A methionine lay amid the binding site on the hemerythrin-like domain-containing protein from Alphaproteobacteria, in a helical patch of leucines and alanines bordered by acidic residues. The binder set against it was a 63-residue minibinder that made contact through two helices. All structures and mutation effects were inferred from computational predictions, and none was measured.

Target sequence: MFGRLVADHDEHRALLAMVEETSGDSPDRRALFDAMVAEMHAHAAAEDQALWSVVLRNPDTTHDARHAVAEHKQIDDLIEELQEADMASPGWLAQFAKLKDKYLHHIREEEQEQFVAAEEHLSDADIKHLLSVFERRKKAEKADA

Starting binder sequence: SRRERLIREFRAKLNRIIDRATEETAREEGEGAGREWREVALRVRGIVLAKANAKLKAEEEAQ

Structure prediction before any mutation:
């Protein structure tokens, strides 16, 4: 499961960098941004259902789960602001950089601290089961996108 | 076809974006890091192009 989550995060890092390299309100910026949003939303929903909902129930890790889910909401709010803003505006890319910085900080915390702590409280059987939950939910979210 | 031309043009733009980001990563974090990032970015390019192609094909069928 955690290796699968990190593989997704690698794709998210690439998408963020590719959007940042675009110029103005161009069809390529819109296409890349829309693809990034769909991927990030599907990943976060699946991660919340498969991992953070389970981690929330353990007193030793519940704080990490609450933090991660709250950050998913903050990221969603930043995405909505960018969707409503004019991509051609001089400030759009500066606003996008705020999303990028927040997202990179979020996934770094997950990979370096929160996934490690969660893994210590999950059995191999749990990890296998939750991977199937993650894959089913992400597939369902991408079908709706 | 028009769709094939548009996908070719989009792929070329994505390649330029990937090349710029690869070079920047290589300068900041080393040639190995640049190559690793590029492998992921090319996989992402494939996904983005497939979605764009499917959308254009659906638009052709809907007229």
């Amino acid at each position: 499961m955690f290796g699968r989550l990190v593989a997704d995060h690698d794709e998210h890092r690439a998408l963020l960098a590719m959007v940042e390299e675009t110029s103005g309100d161009s069809p390529d910026r819109r296409a890349l941004f829309d693809a990034m949003v769909a991927e990030m939303h599907a990943h976060a929903a699946a991660e919340d259902q498969a991992l953070w909902s389970v981690v929330l129930r353990n007193p030793d890790t519940t704080h990490d789960a609450r933090h991660a889910v709250a950050e998913h909401k903050q990221i969603d709010d930043l995405i909505e602001e960018l969707q409503e803003a004019d991509m051609a505006s001089p400030g759009w890319l500066a606003q996008f950089a705020k999303l990028k910085d927040k997202y990179l900080h979020h996934i770094r915390e997950e990979e370096q601290e929160q996934f490690v702590a969660a893994e210590e409280h999950l059995s191999d059987a749990d990890i296998k089961h939750l991977l199937s939950v993650f894959e089913r939910r992400k597939k369902a979210e991408k079908a709706d996108a | 076809s028009r769709r094939e031309r548009l996908i070719r043009e989009f792929r070329a733009k994505l390649n330029r974006i990937i090349d710029r980001a690869t070079e920047e990563t290589a300068r900041e974090e080393g040639e190995g890091a640049g190559r690793e990032w590029r492998e992921v970015a090319l996989r992402v390019r494939g996904i983005v192009l497939a979605k764009a192609n499917a959308k254009l094909k659906a638009e052709e069928e809907a007229q």

The first candidate carried V44H in the binder's second helix, where valine had rested against target E11 and L15. Predicted binding was weaker, and the parent sequence was kept. No reliable bound arrangement emerged, although a larger, more polar ring plausibly fitted poorly beside the target leucine.

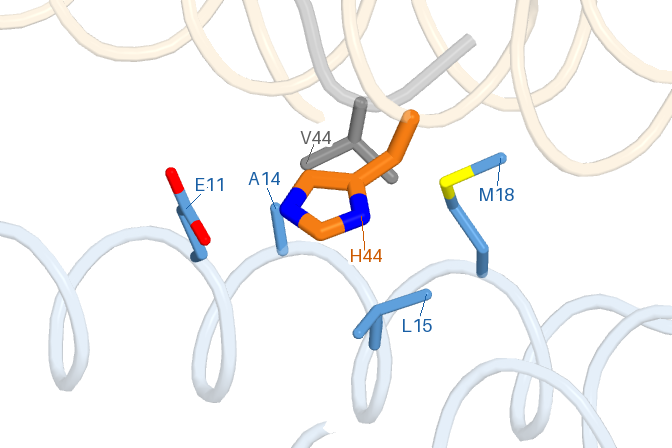
V44H is shown with the old side chain in gray, the new one in orange, and target E11, A14, L15 and M18 in blue. Throughout, dashed lines are the polar contacts of just the one model drawn; some don't hold up in repeat predictions, and the text doesn't count them.

In the first helix, F10W enlarged a ring that lay against target D28 and A31. The mutation was expected to hurt binding and was dropped. The binder could not be placed with confidence, so crowding by the indole was only a possible explanation.

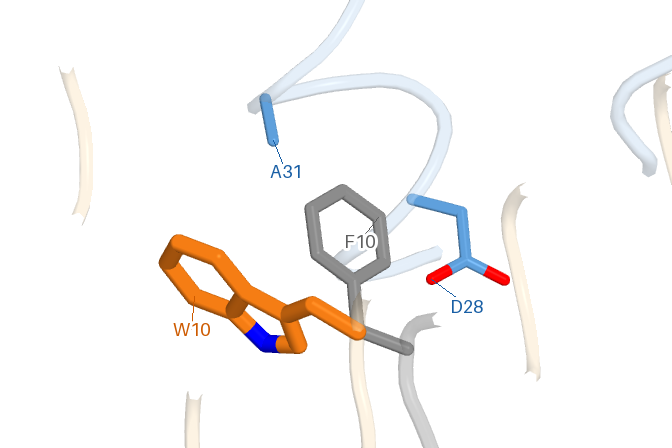
F10W is shown with target D28 and A31.

K51R replaced a second-helix lysine that had no consistent contact with the target. Predicted affinity rose sharply, and this candidate became the parent sequence. The arginine lay across target D34 and A35, suggesting that a side chain settled on this surface usefully extended the interface.

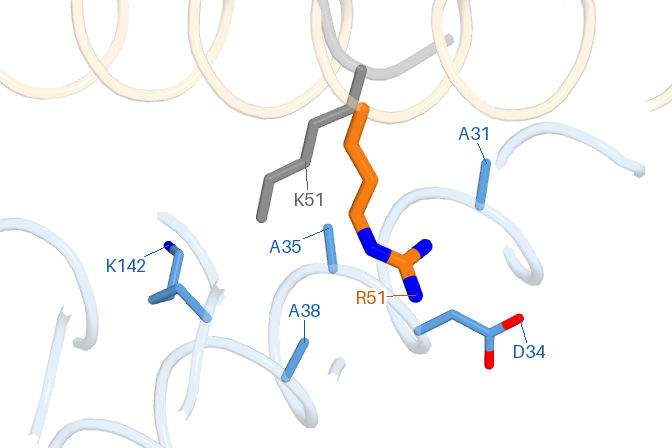
K51R is shown with target A31, D34, A35, A38 and K142.

E24G removed a binder carboxylate near the like-charged target E21, while I47L altered a residue that grazed target E11 and K142. Predicted binding was essentially unchanged, and neither was retained. Glycine made no lasting contact and leucine only brushed target E11. Any relief of repulsion may have been small, or offset by glycine's low helix propensity.

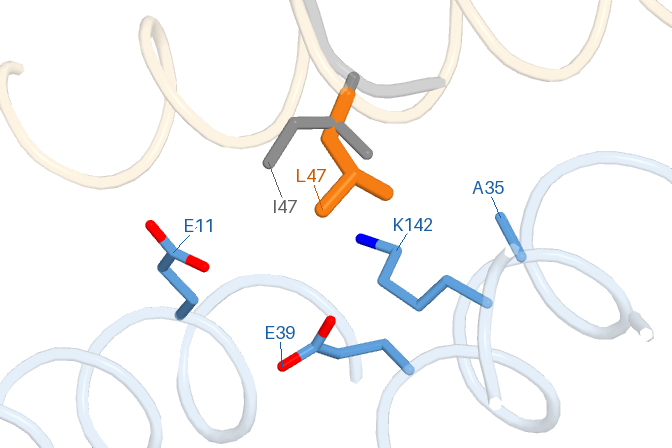
I47L is shown with target E11, A35, E39 and K142.

F10L and K13R were combined in the first helix, where phenylalanine had contacted target D28 and A31 and lysine had formed a salt bridge with that aspartate. The pair was predicted to improve binding, and both entered the parent sequence. The new side chains kept the same partners. Elsewhere, binder I17 reached target D28, binder W37 reached target M18, and binder V48 shifted from target L32 to A31. The helices may have seated better, but neither mutation could be credited alone.

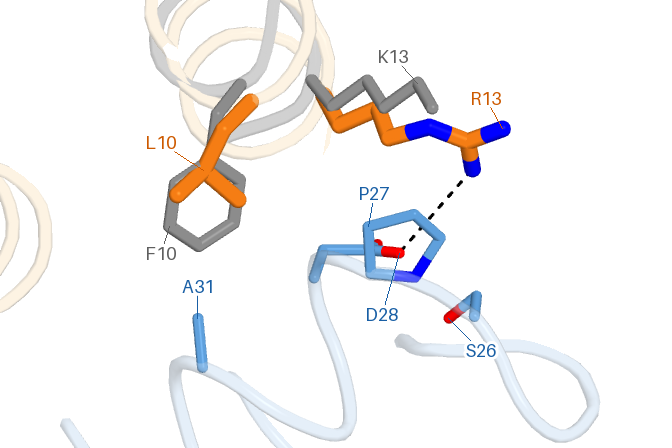
F10L and K13R are shown with target S26, P27, D28 and A31.

L10K put a charge in place of the leucine that now covered target D28 and A31. Predicted affinity fell steeply, so leucine stayed. Lysine formed a salt bridge with target D28, but the leucine's packing disappeared, as did the contact between binder I17 and that aspartate. An extra ion pair apparently could not replace a close nonpolar fit.

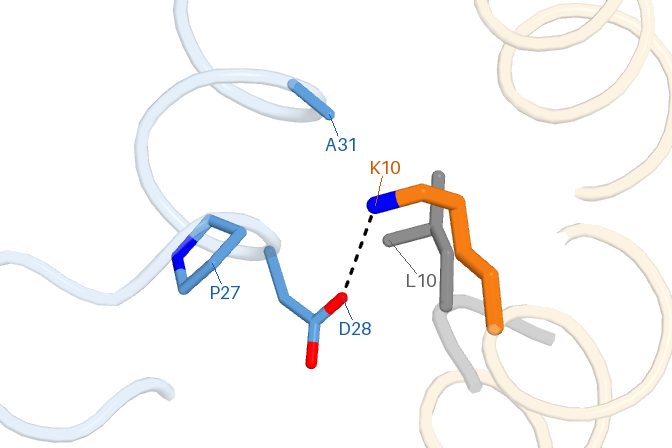
L10K is shown with target P27, D28 and A31.

A21L lengthened a first-helix alanine that had no persistent target partner. Predicted binding was stronger, and the mutation was carried forward. Leucine packed against target A17, M18 and E21, and binder V48 regained target L32. Covering more surface around the methionine probably outweighed two losses: the hydrogen bond from binder R20 to the backbone of target E21, and a contact between binder V44 and target M18.

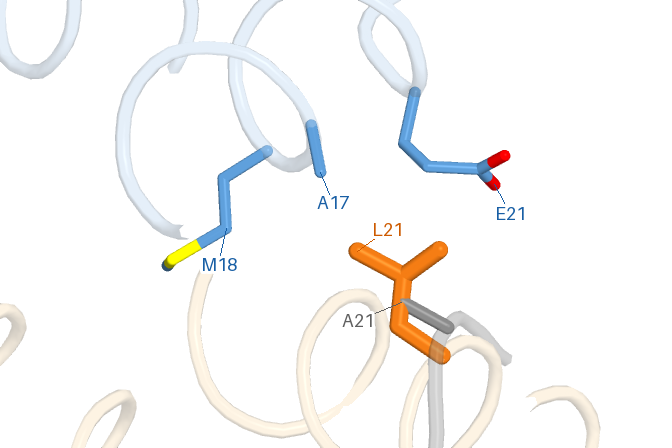
A21L is shown with target A17, M18 and E21.

The next candidate paired R16G, at a position not engaged with the target, with I18V, where isoleucine leaned on target M18. Predicted affinity held roughly level, and the parent sequence stood. Valine only skimmed the methionine, but binder V44 regained contact with it, perhaps compensating.

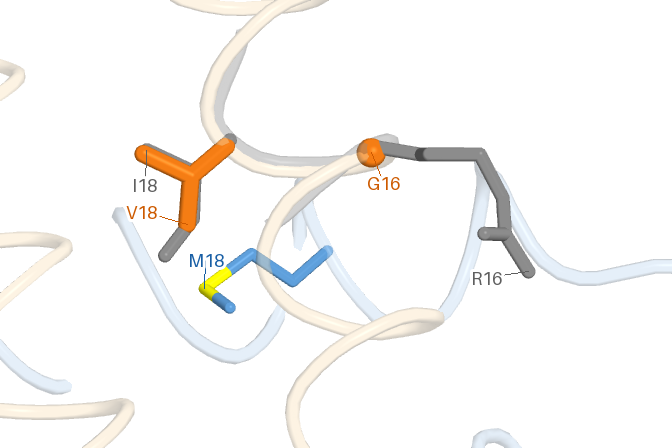
I18V and R16G are shown with target M18.

R51M replaced the arginine that lay on target D34 and A35 and, in this parent sequence, formed a salt bridge with the aspartate. The change was expected neither to help nor to hurt, and arginine was kept. Methionine lost the ion pair but covered target D34, A35 and A38, implying that packing could sustain this position without a charge.

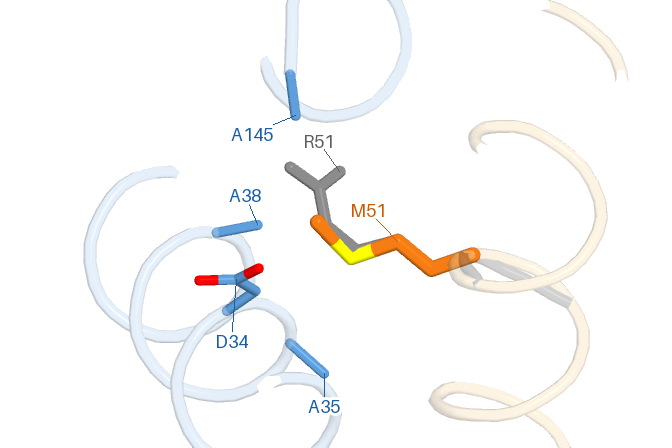
R51M is shown with target D34, A35, A38 and A145.

I17N and I47Y replaced two isoleucines, the former packed against target M18, E21 and D28, the latter in glancing contact with target E11 and K142. Predicted binding remained about the same, and the pair was set aside. Asparagine lost target D28 but kept the other partners and hydrogen-bonded to the methionine's backbone. Tyrosine lay against target A35, E39 and K142, with hydrogen bonds to the backbone of the first two. Gains and losses may have cancelled, though the two effects were not separated.

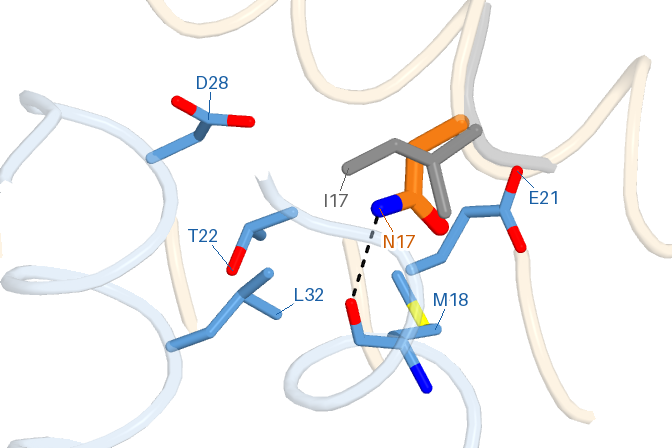
I17N is shown with target M18, E21, T22, D28 and L32.

R20Q neutralized a first-helix residue that formed a salt bridge with target E21. Predicted affinity hardly moved, and the mutation was not adopted. Glutamine scarcely reached the glutamate, so the ion pair probably contributed little, as is common where water competes for the charges.

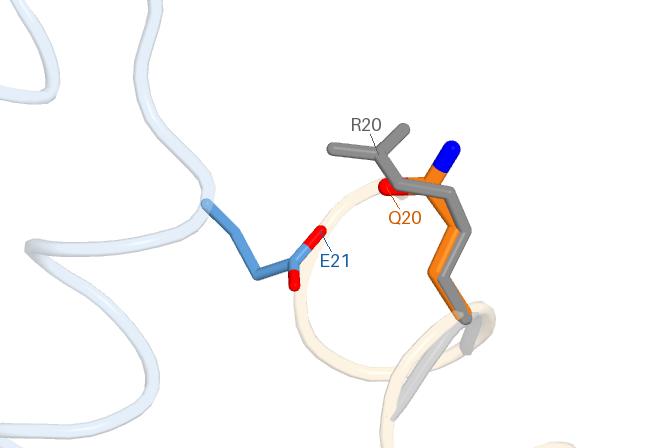
R20Q is shown with target E21.

K55T shortened a second-helix lysine that was paired with target D34. Predicted binding was comparable to that of the parent sequence, which was retained. Threonine made no regular contact, while binder V44 picked up target M18 and binder I47 picked up target E39. The salt bridge seemed either dispensable or balanced by this packing.

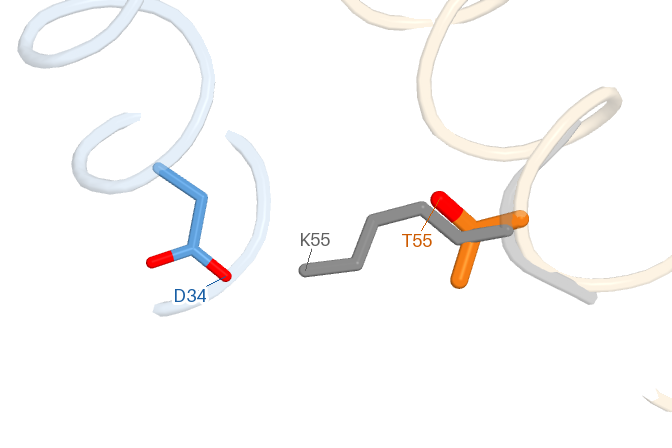
K55T is shown with target D34.

V44Y introduced an aromatic ring where valine met target E11 and L15. It was predicted to impair binding severely and was rejected. Tyrosine kept both partners and added target E39, but binder V40 lost target D10 and binder V48 lost target A35. Together with V44H, this suggested a space too tight for a ring, where extra bulk displaced the neighboring helical turns.

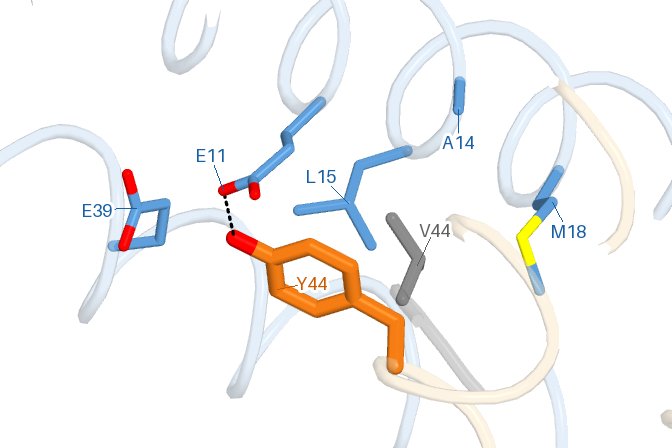
V44Y is shown with target E11, A14, L15, M18 and E39.

I47R placed a positive charge where isoleucine lightly touched target E11 and K142. No appreciable change in predicted affinity followed, and isoleucine remained. Arginine formed a salt bridge with target E11, and binder R13 gained contact with target P27, but these additions brought no evident benefit. Like the leucine and tyrosine candidates, this one pointed to a permissive position.

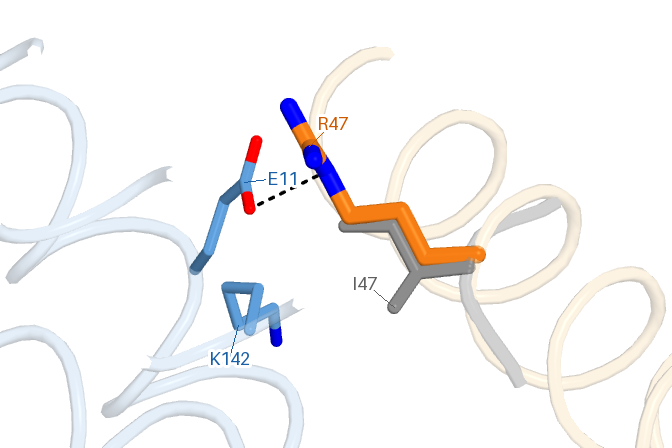
I47R is shown with target E11 and K142.

I18H exchanged the first-helix isoleucine resting on target M18 for a polar ring. Predicted binding was greatly reduced, and the candidate was discarded. Histidine held no stable contact with the target. Since valine had been tolerated despite only slight contact, the cost probably came from the ring's shape or polarity more than from lost packing alone.

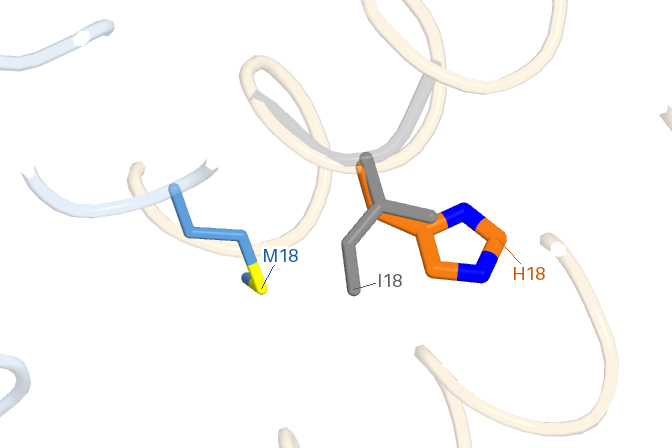
I18H is shown with target M18.

In the binder's second helix, E39R reversed a charge that had no settled target partner, and V40T added a hydroxyl where valine contacted target D10 and E11. Predicted binding was largely unaffected, and neither mutation was kept. Threonine preserved both contacts, presumably because it shares valine's branched shape, although binder V48 lost target L32.

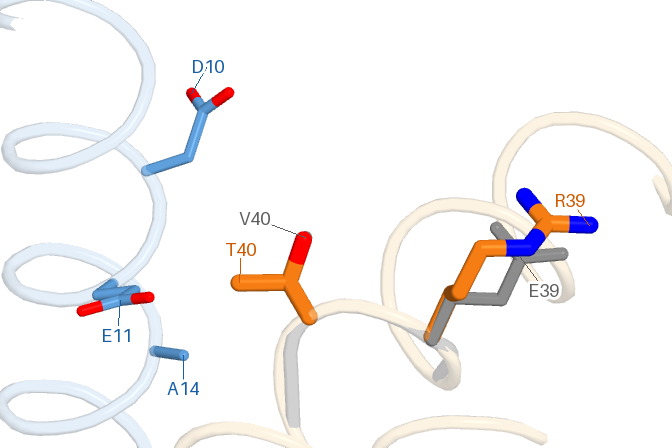
V40T and E39R are shown with target D10, E11 and A14.

The best design overall carried F10L, K13R, A21L and K51R, and its predicted binding was far stronger than that of the starting binder, with a confidently modelled interface.

Final binder sequence: SRRERLIRELRARLNRIIDRLTEETAREEGEGAGREWREVALRVRGIVLARANAKLKAEEEAQ

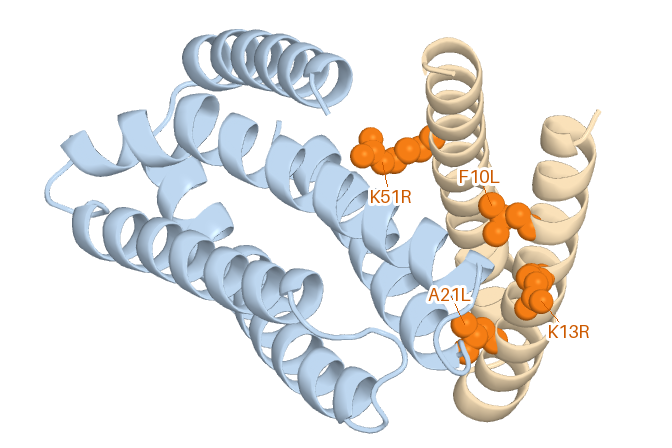
The whole final complex is shown with the target in pale blue, the binder in pale orange, and side chains that differ from the start as orange spheres.

Overall, the predictions favored aliphatic side chains fitted closely to the target's nonpolar patch. Binder I17, I18 and L21 surrounded target M18 together with the aromatic binder W37, while binder L14 and V48 covered target L32 and a compact binder V44 met target L15. At target D28 and A31, the favored combination was binder L10 with R13. Binder position 51 was best served by a long side chain that packed on target D34 and A35, with arginine or methionine preferred to lysine.

Although the site was acidic, individual salt bridges from binder positions 20, 47, 51 and 55 made little difference to predicted affinity, and polar replacements at 17 and 40 were tolerated in the pairs tested. The changes to avoid, according to the predictions, were histidine or tyrosine at binder position 44, histidine at 18, and tryptophan or lysine at 10.